Student: What is the target, and where does the binder sit?

Tutor: It is a DUF2835 domain-containing protein from Gammaproteobacteria. The binder, an antibody Fv, sits where a helix runs into a loop beside strands, on a patch rich in positive charge. The structures and every shift in binding are computed predictions, unconfirmed by measurement.

Student: The target sequence is: MKEFYFTLSMSYSQCLAYYKGRISAVQVIDDAGRKIRFPANKLLPYMSQIGIRGRFRLLLDANNKFIRLDRVH

The starting binder, numbered sequentially along each chain, is: VH: EVQLVQSGAEVKKPGSSVKVSCKASGYTFNKGLISWVRQAPGQGLEWMGEILLPLGETYYAQKFQGRVTITADESTSTAYMELSSLRSEDTAVYYCARWASGDADSDYWGQGTLVTVSS VL: NFMLTQPHSVSESPGKTVTISCTRSSGDIFINYVQWYQQRPGSAPTTVIYRYNKRQSGVPDRFSGSIDSSSNSASLTISGLKTEDEADYYCQSADTDNDPIVFGGGTKLTVL

Backbone model:
Amino acid sequence: MKEFYFTLSMSYSQCLAYYKGRISAVQVIDDAGRKIRFPANKLLPYMSQIGIRGRFRLLLDANNKFIRLDRVH
Amino acid sequence: EVQLVQSGAEVKKPGSSVKVSCKASGYTFNKGLISWVRQAPGQGLEWMGEILLPLGETYYAQKFQGRVTITADESTSTAYMELSSLRSEDTAVYYCARWASGDADSDYWGQGTLVTVSS
Amino acid sequence: NFMLTQPHSVSESPGKTVTISCTRSSGDIFINYVQWYQQRPGSAPTTVIYRYNKRQSGVPDRFSGSIDSSSNSASLTISGLKTEDEADYYCQSADTDNDPIVFGGGTKLTVL
Repeated sequence: MKEFYFTLSMSYSQCLAYYKGRISAVQVIDDAGRKIRFPANKLLPYMSQIGIRGRFRLLLDANNKFIRLDRVH
Repeated sequence: EVQLVQSGAEVKKPGSSVKVSCKASGYTFNKGLISWVRQAPGQGLEWMGEILLPLGETYYAQKFQGRVTITADESTSTAYMELSSLRSEDTAVYYCARWASGDADSDYWGQGTLVTVSS
Repeated sequence: NFMLTQPHSVSESPGKTVTISCTRSSGDIFINYVQWYQQRPGSAPTTVIYRYNKRQSGVPDRFSGSIDSSSNSASLTISGLKTEDEADYYCQSADTDNDPIVFGGGTKLTVL
């Protein structure tokens, strides 16, 4: 099991791109500078009309398969 | 089931405008994207723009910015595309399409509307 | 902006398998979904594949879609080719940070 922490700040306008359903994956840079990717639909629960601003923990298995995304802040 | 039915063919003079309609049935019209795509004779598909419902946010390809207007009327489940200042190179078949969004998993295309611009 | 590059034409015999490529010029193929459309002469396009590899309702299972991150491309594969598969095929994707939709130039499939 692998753990990744990152901060995400998205405006409402940026969230609209995700609501269109054309984005398959999200790519972020974690606290260690690592480029990580996870399914975009996993962000949808955290999106609102004020956008996203928060800190997240991503859990992947040993084969880099998505396990869970948690808002920690 | 889901159907998109477009208005009939039109013949227009250069400098005029055209407004094509796209009536939807078989799904909840007030959610999702309605896009407009054209195809000139012997050429490929070209995206013109779209409207995201229910917000009414519109997005236009840079090439058509200022000449295209996309609207929707929820009471009649109809989307519209208006292209102004027509030129001969605007002769094409114009399609509406409903593309997959958050609450829909598949795409649907209208039958197409031929617009001929002749001087 | 980005481009989607398809071969201009492909041909193959009935019963065989053909693969049509769609290469993305910039941005990663796995970020934005790829769709595939079929257009027979004189007809409107119809969707065959959406979201990389999902078949539209009514499309035979001999149509499949895939992506390859190393070549930054998507592929449409048609097995058991039939003469009715003769058509133009277009791939389509979007930009990550903008909303412009881009179509590939199209591929004419001939079934000899």

The first round changes heavy-chain W to Y at position 99, with light-chain F to H at position 30 and Y to V at position 33. Is that an upgrade?

Tutor: No, a large predicted downgrade. In the starting design, our baseline, light-chain Y33 lies against target R22, I23 and S24, light-chain F30 rests on target R37, and heavy-chain W99 grazes target R22. The variant has no reliable pose. Losing the tyrosine's broad surface may matter, but the three effects cannot be separated. The baseline stays.

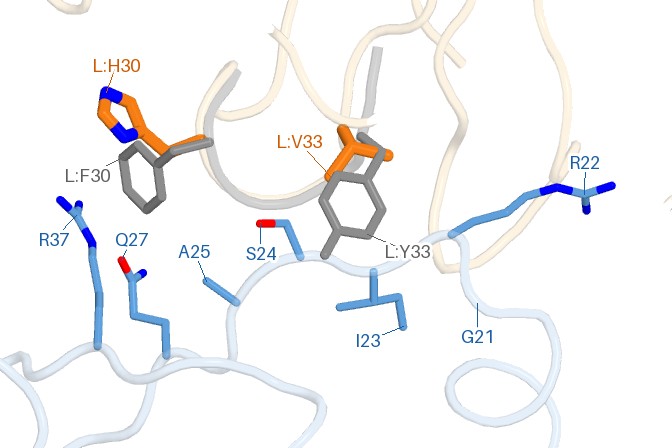
Light-chain Y to V at position 33 and F to H at position 30, overlaid on the earlier pose near target R22, S24 and R37, with old side chains gray, new ones orange and target residues blue. The close-ups each come from a single predicted structure, whose polar contacts are dashed; the discussion ignores those that don't recur across predictions.

Student: Does heavy-chain S to R at position 35 gain or lose affinity?

Tutor: It loses predicted affinity and is dropped. This CDR-H1 serine only brushes target R22, and the variant cannot be placed with confidence. A long, positive side chain plausibly crowds and repels that arginine.

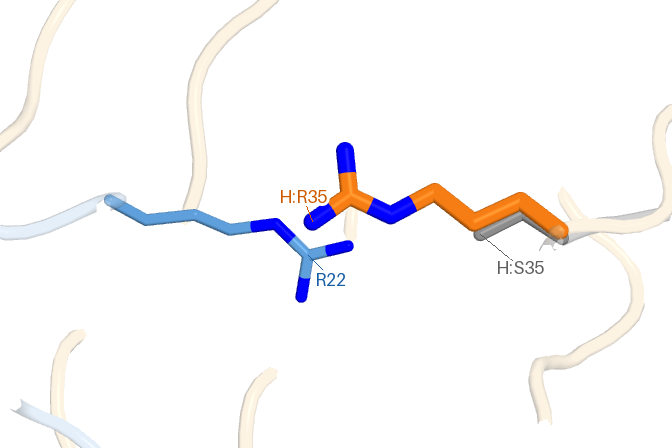
Heavy-chain S to R at position 35, overlaid on the earlier pose beside target R22.

Student: Is the binder improved by light-chain D to W at position 99?

Tutor: It appears not; predicted binding worsens, so aspartate stays. From CDR-L3 it forms a salt bridge with target K20. Tryptophan removes the charge and adds bulk, either of which might explain why no dependable pose emerges.

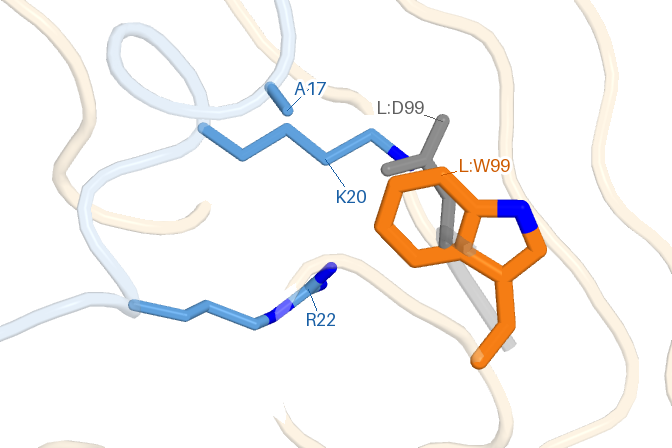
Light-chain D to W at position 99, with target A17, K20 and R22.

Student: Could heavy-chain L to I at position 33 weaken the interaction?

Tutor: Unlikely; it is expected to stay similar. Both side chains reach from CDR-H1 to lie against target K20, whose hydrocarbon stem presumably suits either isomer. The baseline keeps leucine.

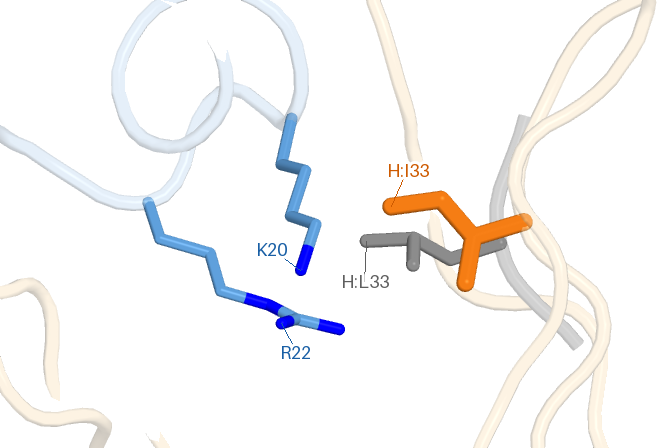
Heavy-chain L to I at position 33, with target K20 and R22.

Student: Take heavy-chain E to Y at position 50 and Y to Q at position 59, plus light-chain F to W at position 30. Does that cost us anything?

Tutor: Yes, much predicted binding is lost, and none is kept. In heavy-chain CDR-H2, E50 forms salt bridges with target K20 and R22, while Y59 leans on that lysine. Light-chain F30 meets target R37. The new contacts are uncertain; removing the acid is a reasonable suspect, though not an isolated one.

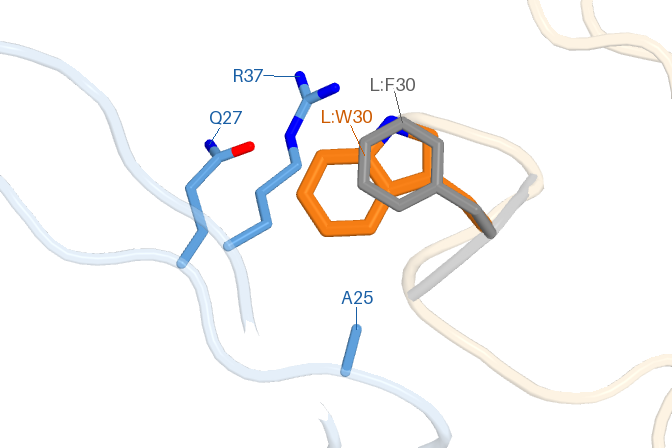
Light-chain F to W at position 30, overlaid on the earlier pose near target A25, Q27 and R37.

Student: Should heavy-chain W to E at position 99 be considered a downgrade?

Tutor: No, a predicted upgrade, and it becomes the baseline. Where tryptophan hardly reaches target R22 from CDR-H3, glutamate forms a salt bridge. Light-chain R51 also gains a hydrogen bond to the backbone of target G21. Giving the target arginine another negative partner probably drives the gain.

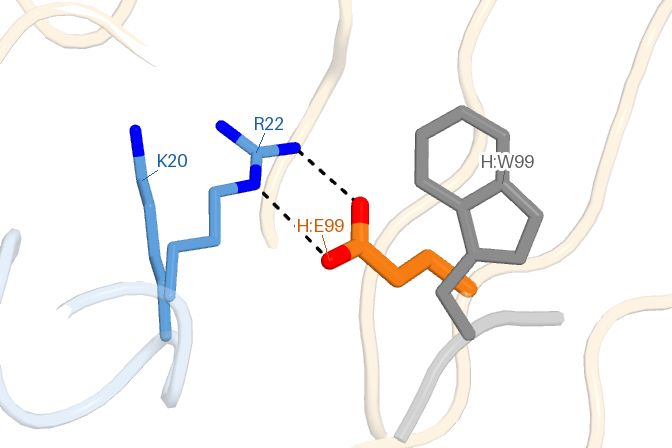
Heavy-chain W to E at position 99, with target K20 and R22.

Student: Is it an upgrade to combine heavy-chain L to K at position 52 with light-chain I to L at position 31 and Y to F at position 33?

Tutor: No, a computed downgrade, so the baseline stands. Both CDR-L1 replacements preserve their contacts along target R22 to A25. Heavy-chain L52 skims target L16 and K20, whereas lysine finds no lasting partner. Heavy-chain Y59 picks up target L16, but light-chain R51 loses its bond to target G21. Added positive charge near target K20 may be unwelcome, although the contacts single out no cause.

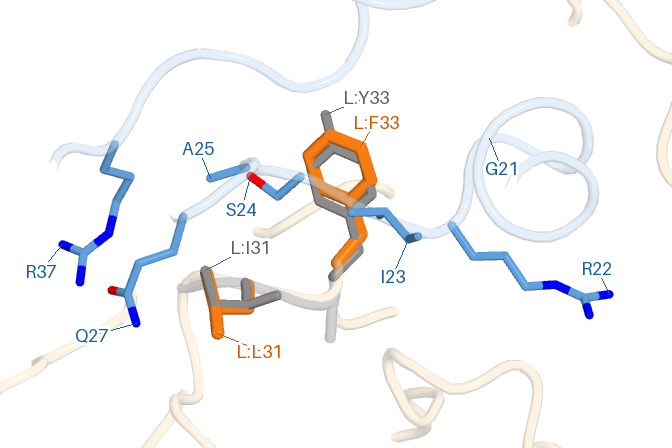
Light-chain Y to F at position 33 and I to L at position 31, along target G21 to A25.

Student: Is affinity gained or lost with heavy-chain Y to W at position 59 and E to D at position 99, plus light-chain Y to E at position 52?

Tutor: Predicted affinity is lost, and all three are discarded. Tryptophan keeps target K20 and adds L16, and aspartate retains the salt bridge to target R22. However, light-chain E52 in CDR-L2 scarcely meets target S24, where tyrosine rests. Light-chain A94 and R51 also let go of target R22 and G21, respectively. Those losses may outweigh the extra packing.

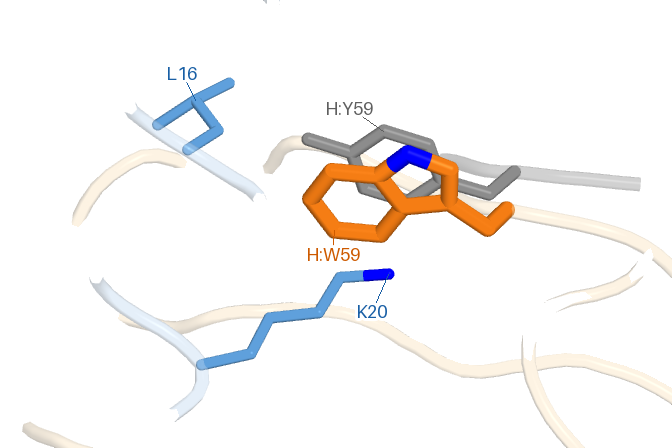
Heavy-chain Y to W at position 59, with target L16 and K20.

Student: Is the binder improved by heavy-chain E to D at position 50, with light-chain Y to I at position 33 and Y to Q at position 52?

Tutor: It appears not; modelled binding worsens sharply, and the baseline stays. The changes shorten the acid that bridges target K20 and R22 and remove the rings lying along target R22 to S24. Both reach and packing could suffer, but there is no trustworthy pose to show it.

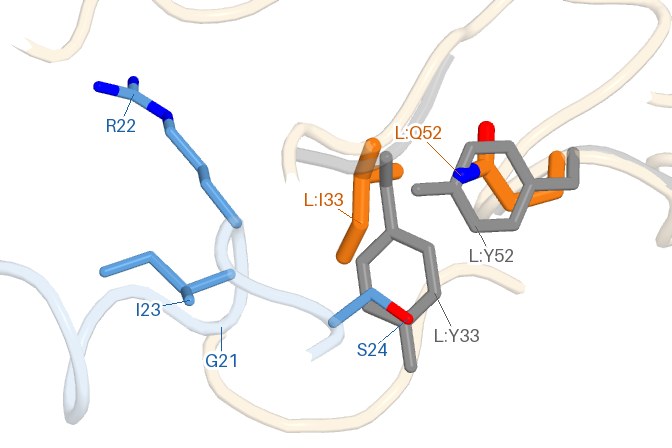
Light-chain Y to I at position 33 and Y to Q at position 52, overlaid on the earlier pose by target G21 to S24.

Student: Could heavy-chain L to D at position 33 weaken the interaction?

Tutor: Yes, it is predicted to weaken it greatly, and is rejected. Leucine rests on target K20; with aspartate, the pose is unresolved. An acid near lysine sounds attractive, but since isoleucine is tolerated, this spot probably needs nonpolar surface.

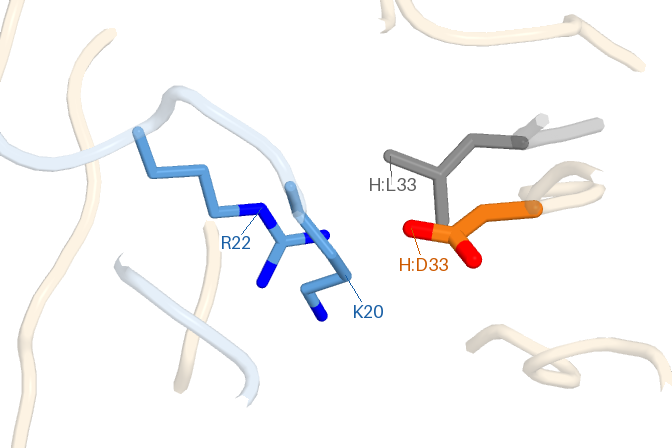
Heavy-chain L to D at position 33, with target K20 and R22.

Student: Does light-chain Y to N at position 33 cost us anything?

Tutor: Yes, predicted binding is lost, so tyrosine remains. Asparagine keeps the backbone bond to target R22 and adds hydrogen bonds to target G21 and S24, but no longer packs against that serine. Meanwhile light-chain I31 loses its hold on target S24 and A25, and light-chain R51 its bond to target G21. The ring seems to help seat its neighbours, which new hydrogen bonds do not make up for.

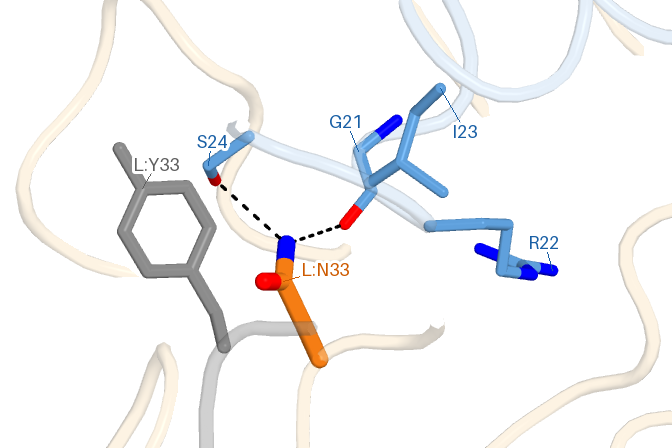
Light-chain Y to N at position 33, with target G21 to S24.

Student: Consider heavy-chain L to I at position 33, with light-chain A to S at position 94 and D to N at position 99. Should that count as a downgrade?

Tutor: No, a predicted upgrade, and all three enter the baseline. Isoleucine and serine preserve packing against target K20 and R22, respectively. Light-chain D99 has no stable contact by this stage, whereas asparagine touches target A17 and R22 and bonds to the latter through its own backbone. Heavy-chain Y59 slips off target K20. The asparagine is a plausible contributor, but its effect is not isolated.

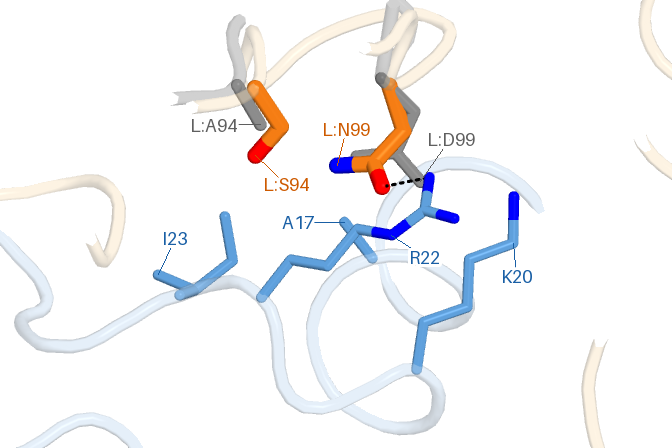
Light-chain D to N at position 99 and A to S at position 94, with target A17, K20, R22 and I23.

Student: Is heavy-chain E to L at position 99, with light-chain N to D at position 99 and I to V at position 101, an upgrade?

Tutor: No, a modelled downgrade, and none carries forward. Leucine offers target R22 a backbone hydrogen bond in place of the salt bridge, aspartate gives up the asparagine's contacts, and the shorter valine hardly reaches that arginine. Its surroundings apparently loosen, despite new heavy-chain packing on target L16 and K20.

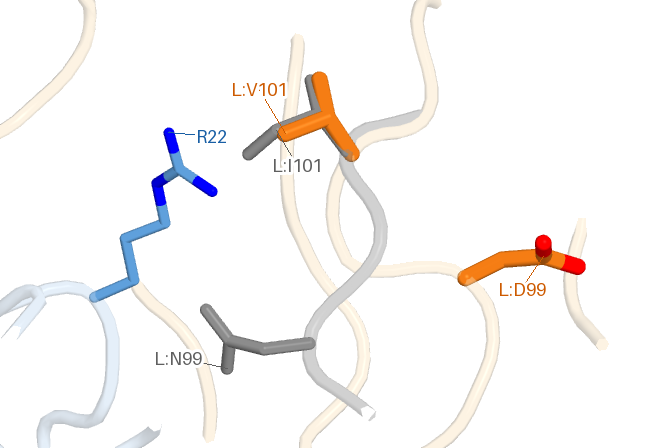
Light-chain N to D at position 99 and I to V at position 101 near target R22, with the old binder overlaid on the new pose.

Student: Does affinity rise or fall with light-chain I to W at position 31, Y to Q at position 33 and R to L at position 51?

Tutor: Predicted affinity falls steeply, so the baseline holds. Light-chain I31 and Y33 pair backbone to backbone with target S24 and R22, while light-chain R51 now just grazes target G21. The variant has no convincing placement. Backbone pairing may depend on side chains that fit, though no one change can be blamed.

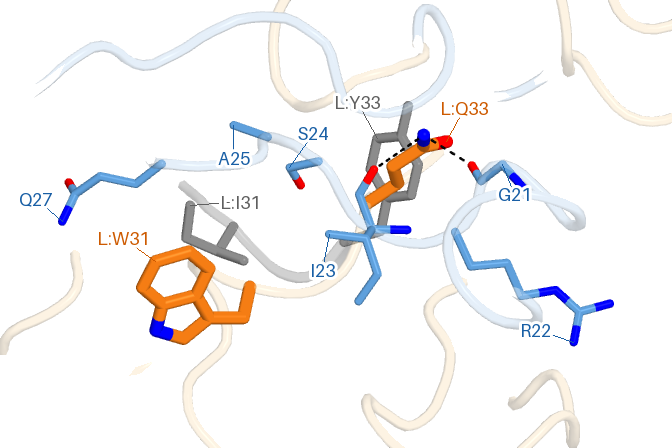
Light-chain Y to Q at position 33 and I to W at position 31, with target G21 to A25 and Q27.

Student: Is the binder improved by heavy-chain S to I at position 101?

Tutor: It appears so in the predictions, and this becomes the baseline. The CDR-H3 serine has no consistent partner, but isoleucine settles against target Y19. Heavy-chain L52 also gains target Y19 and K20, and heavy-chain E57 hydrogen-bonds to target Y12. Nonpolar contact with the ring probably helps seat the heavy chain on the helix.

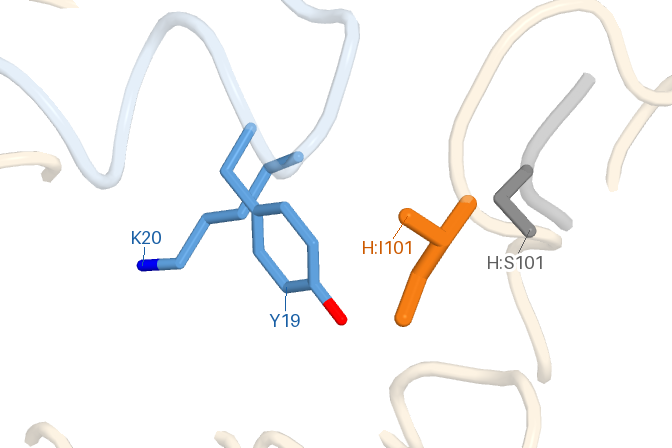
Heavy-chain S to I at position 101, with target Y19 and K20.

Student: Could light-chain Y to H at position 52 weaken the interaction?

Tutor: Unlikely; computed binding stays similar, and tyrosine is retained. Histidine makes only glancing contact with target S24, but the backbones of light-chain F30 and I31 gain hydrogen bonds to it, and light-chain D28 gains a salt bridge with target R37. These shifts may cancel out.

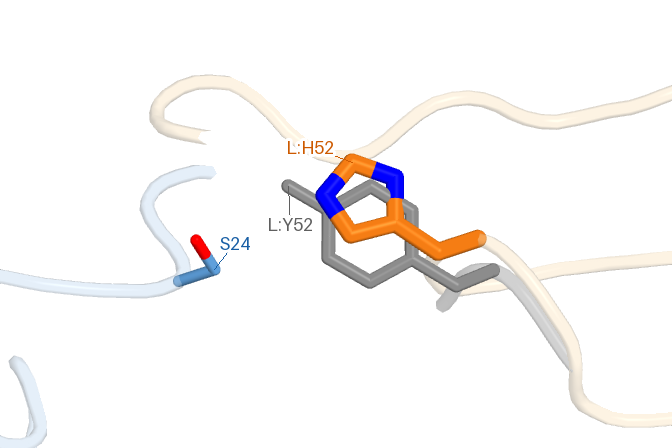
Light-chain Y to H at position 52, with target S24.

Student: Which design is best overall?

Tutor: The predictions favor this one: VH: EVQLVQSGAEVKKPGSSVKVSCKASGYTFNKGIISWVRQAPGQGLEWMGEILLPLGETYYAQKFQGRVTITADESTSTAYMELSSLRSEDTAVYYCAREAIGDADSDYWGQGTLVTVSS VL: NFMLTQPHSVSESPGKTVTISCTRSSGDIFINYVQWYQQRPGSAPTTVIYRYNKRQSGVPDRFSGSIDSSSNSASLTISGLKTEDEADYYCQSSDTDNNPIVFGGGTKLTVL

It carries heavy-chain I33, E99 and I101 with light-chain S94 and N99. It is predicted to bind far better than the start, with a confidently modelled interface.

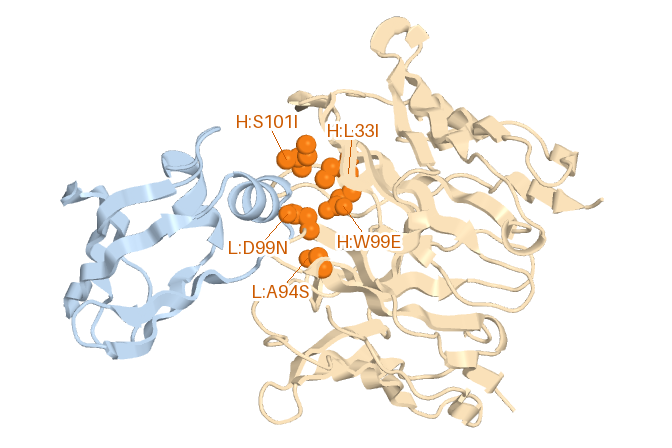
The whole final complex, with the target pale blue, the binder pale orange and side chains that differ from the start as orange spheres.

Student: So what does this target want from a binder?

Tutor: The predictions favor well-placed acids: heavy-chain E50 bridging target K20 and R22, and heavy-chain E99 on that same arginine. Beside them they favor nonpolar side chains, with heavy-chain I33, L52 and I101 covering target Y19 and K20.

Along target R22 to A25, they favor light-chain I31 and Y33, which combine packing with backbone hydrogen bonds. Every variant replacing that tyrosine fares worse, though only asparagine is tried alone. Light-chain S94 and I101 flank target R22, and the neutral, polar light-chain N99 ends up bonding to target S13 and A17.

They argue against an acid at heavy-chain position 33, arginine at heavy-chain position 35 and tryptophan at light-chain position 99. Even on this positive patch, negative charge seems to help where it can form a salt bridge without sacrificing nonpolar packing.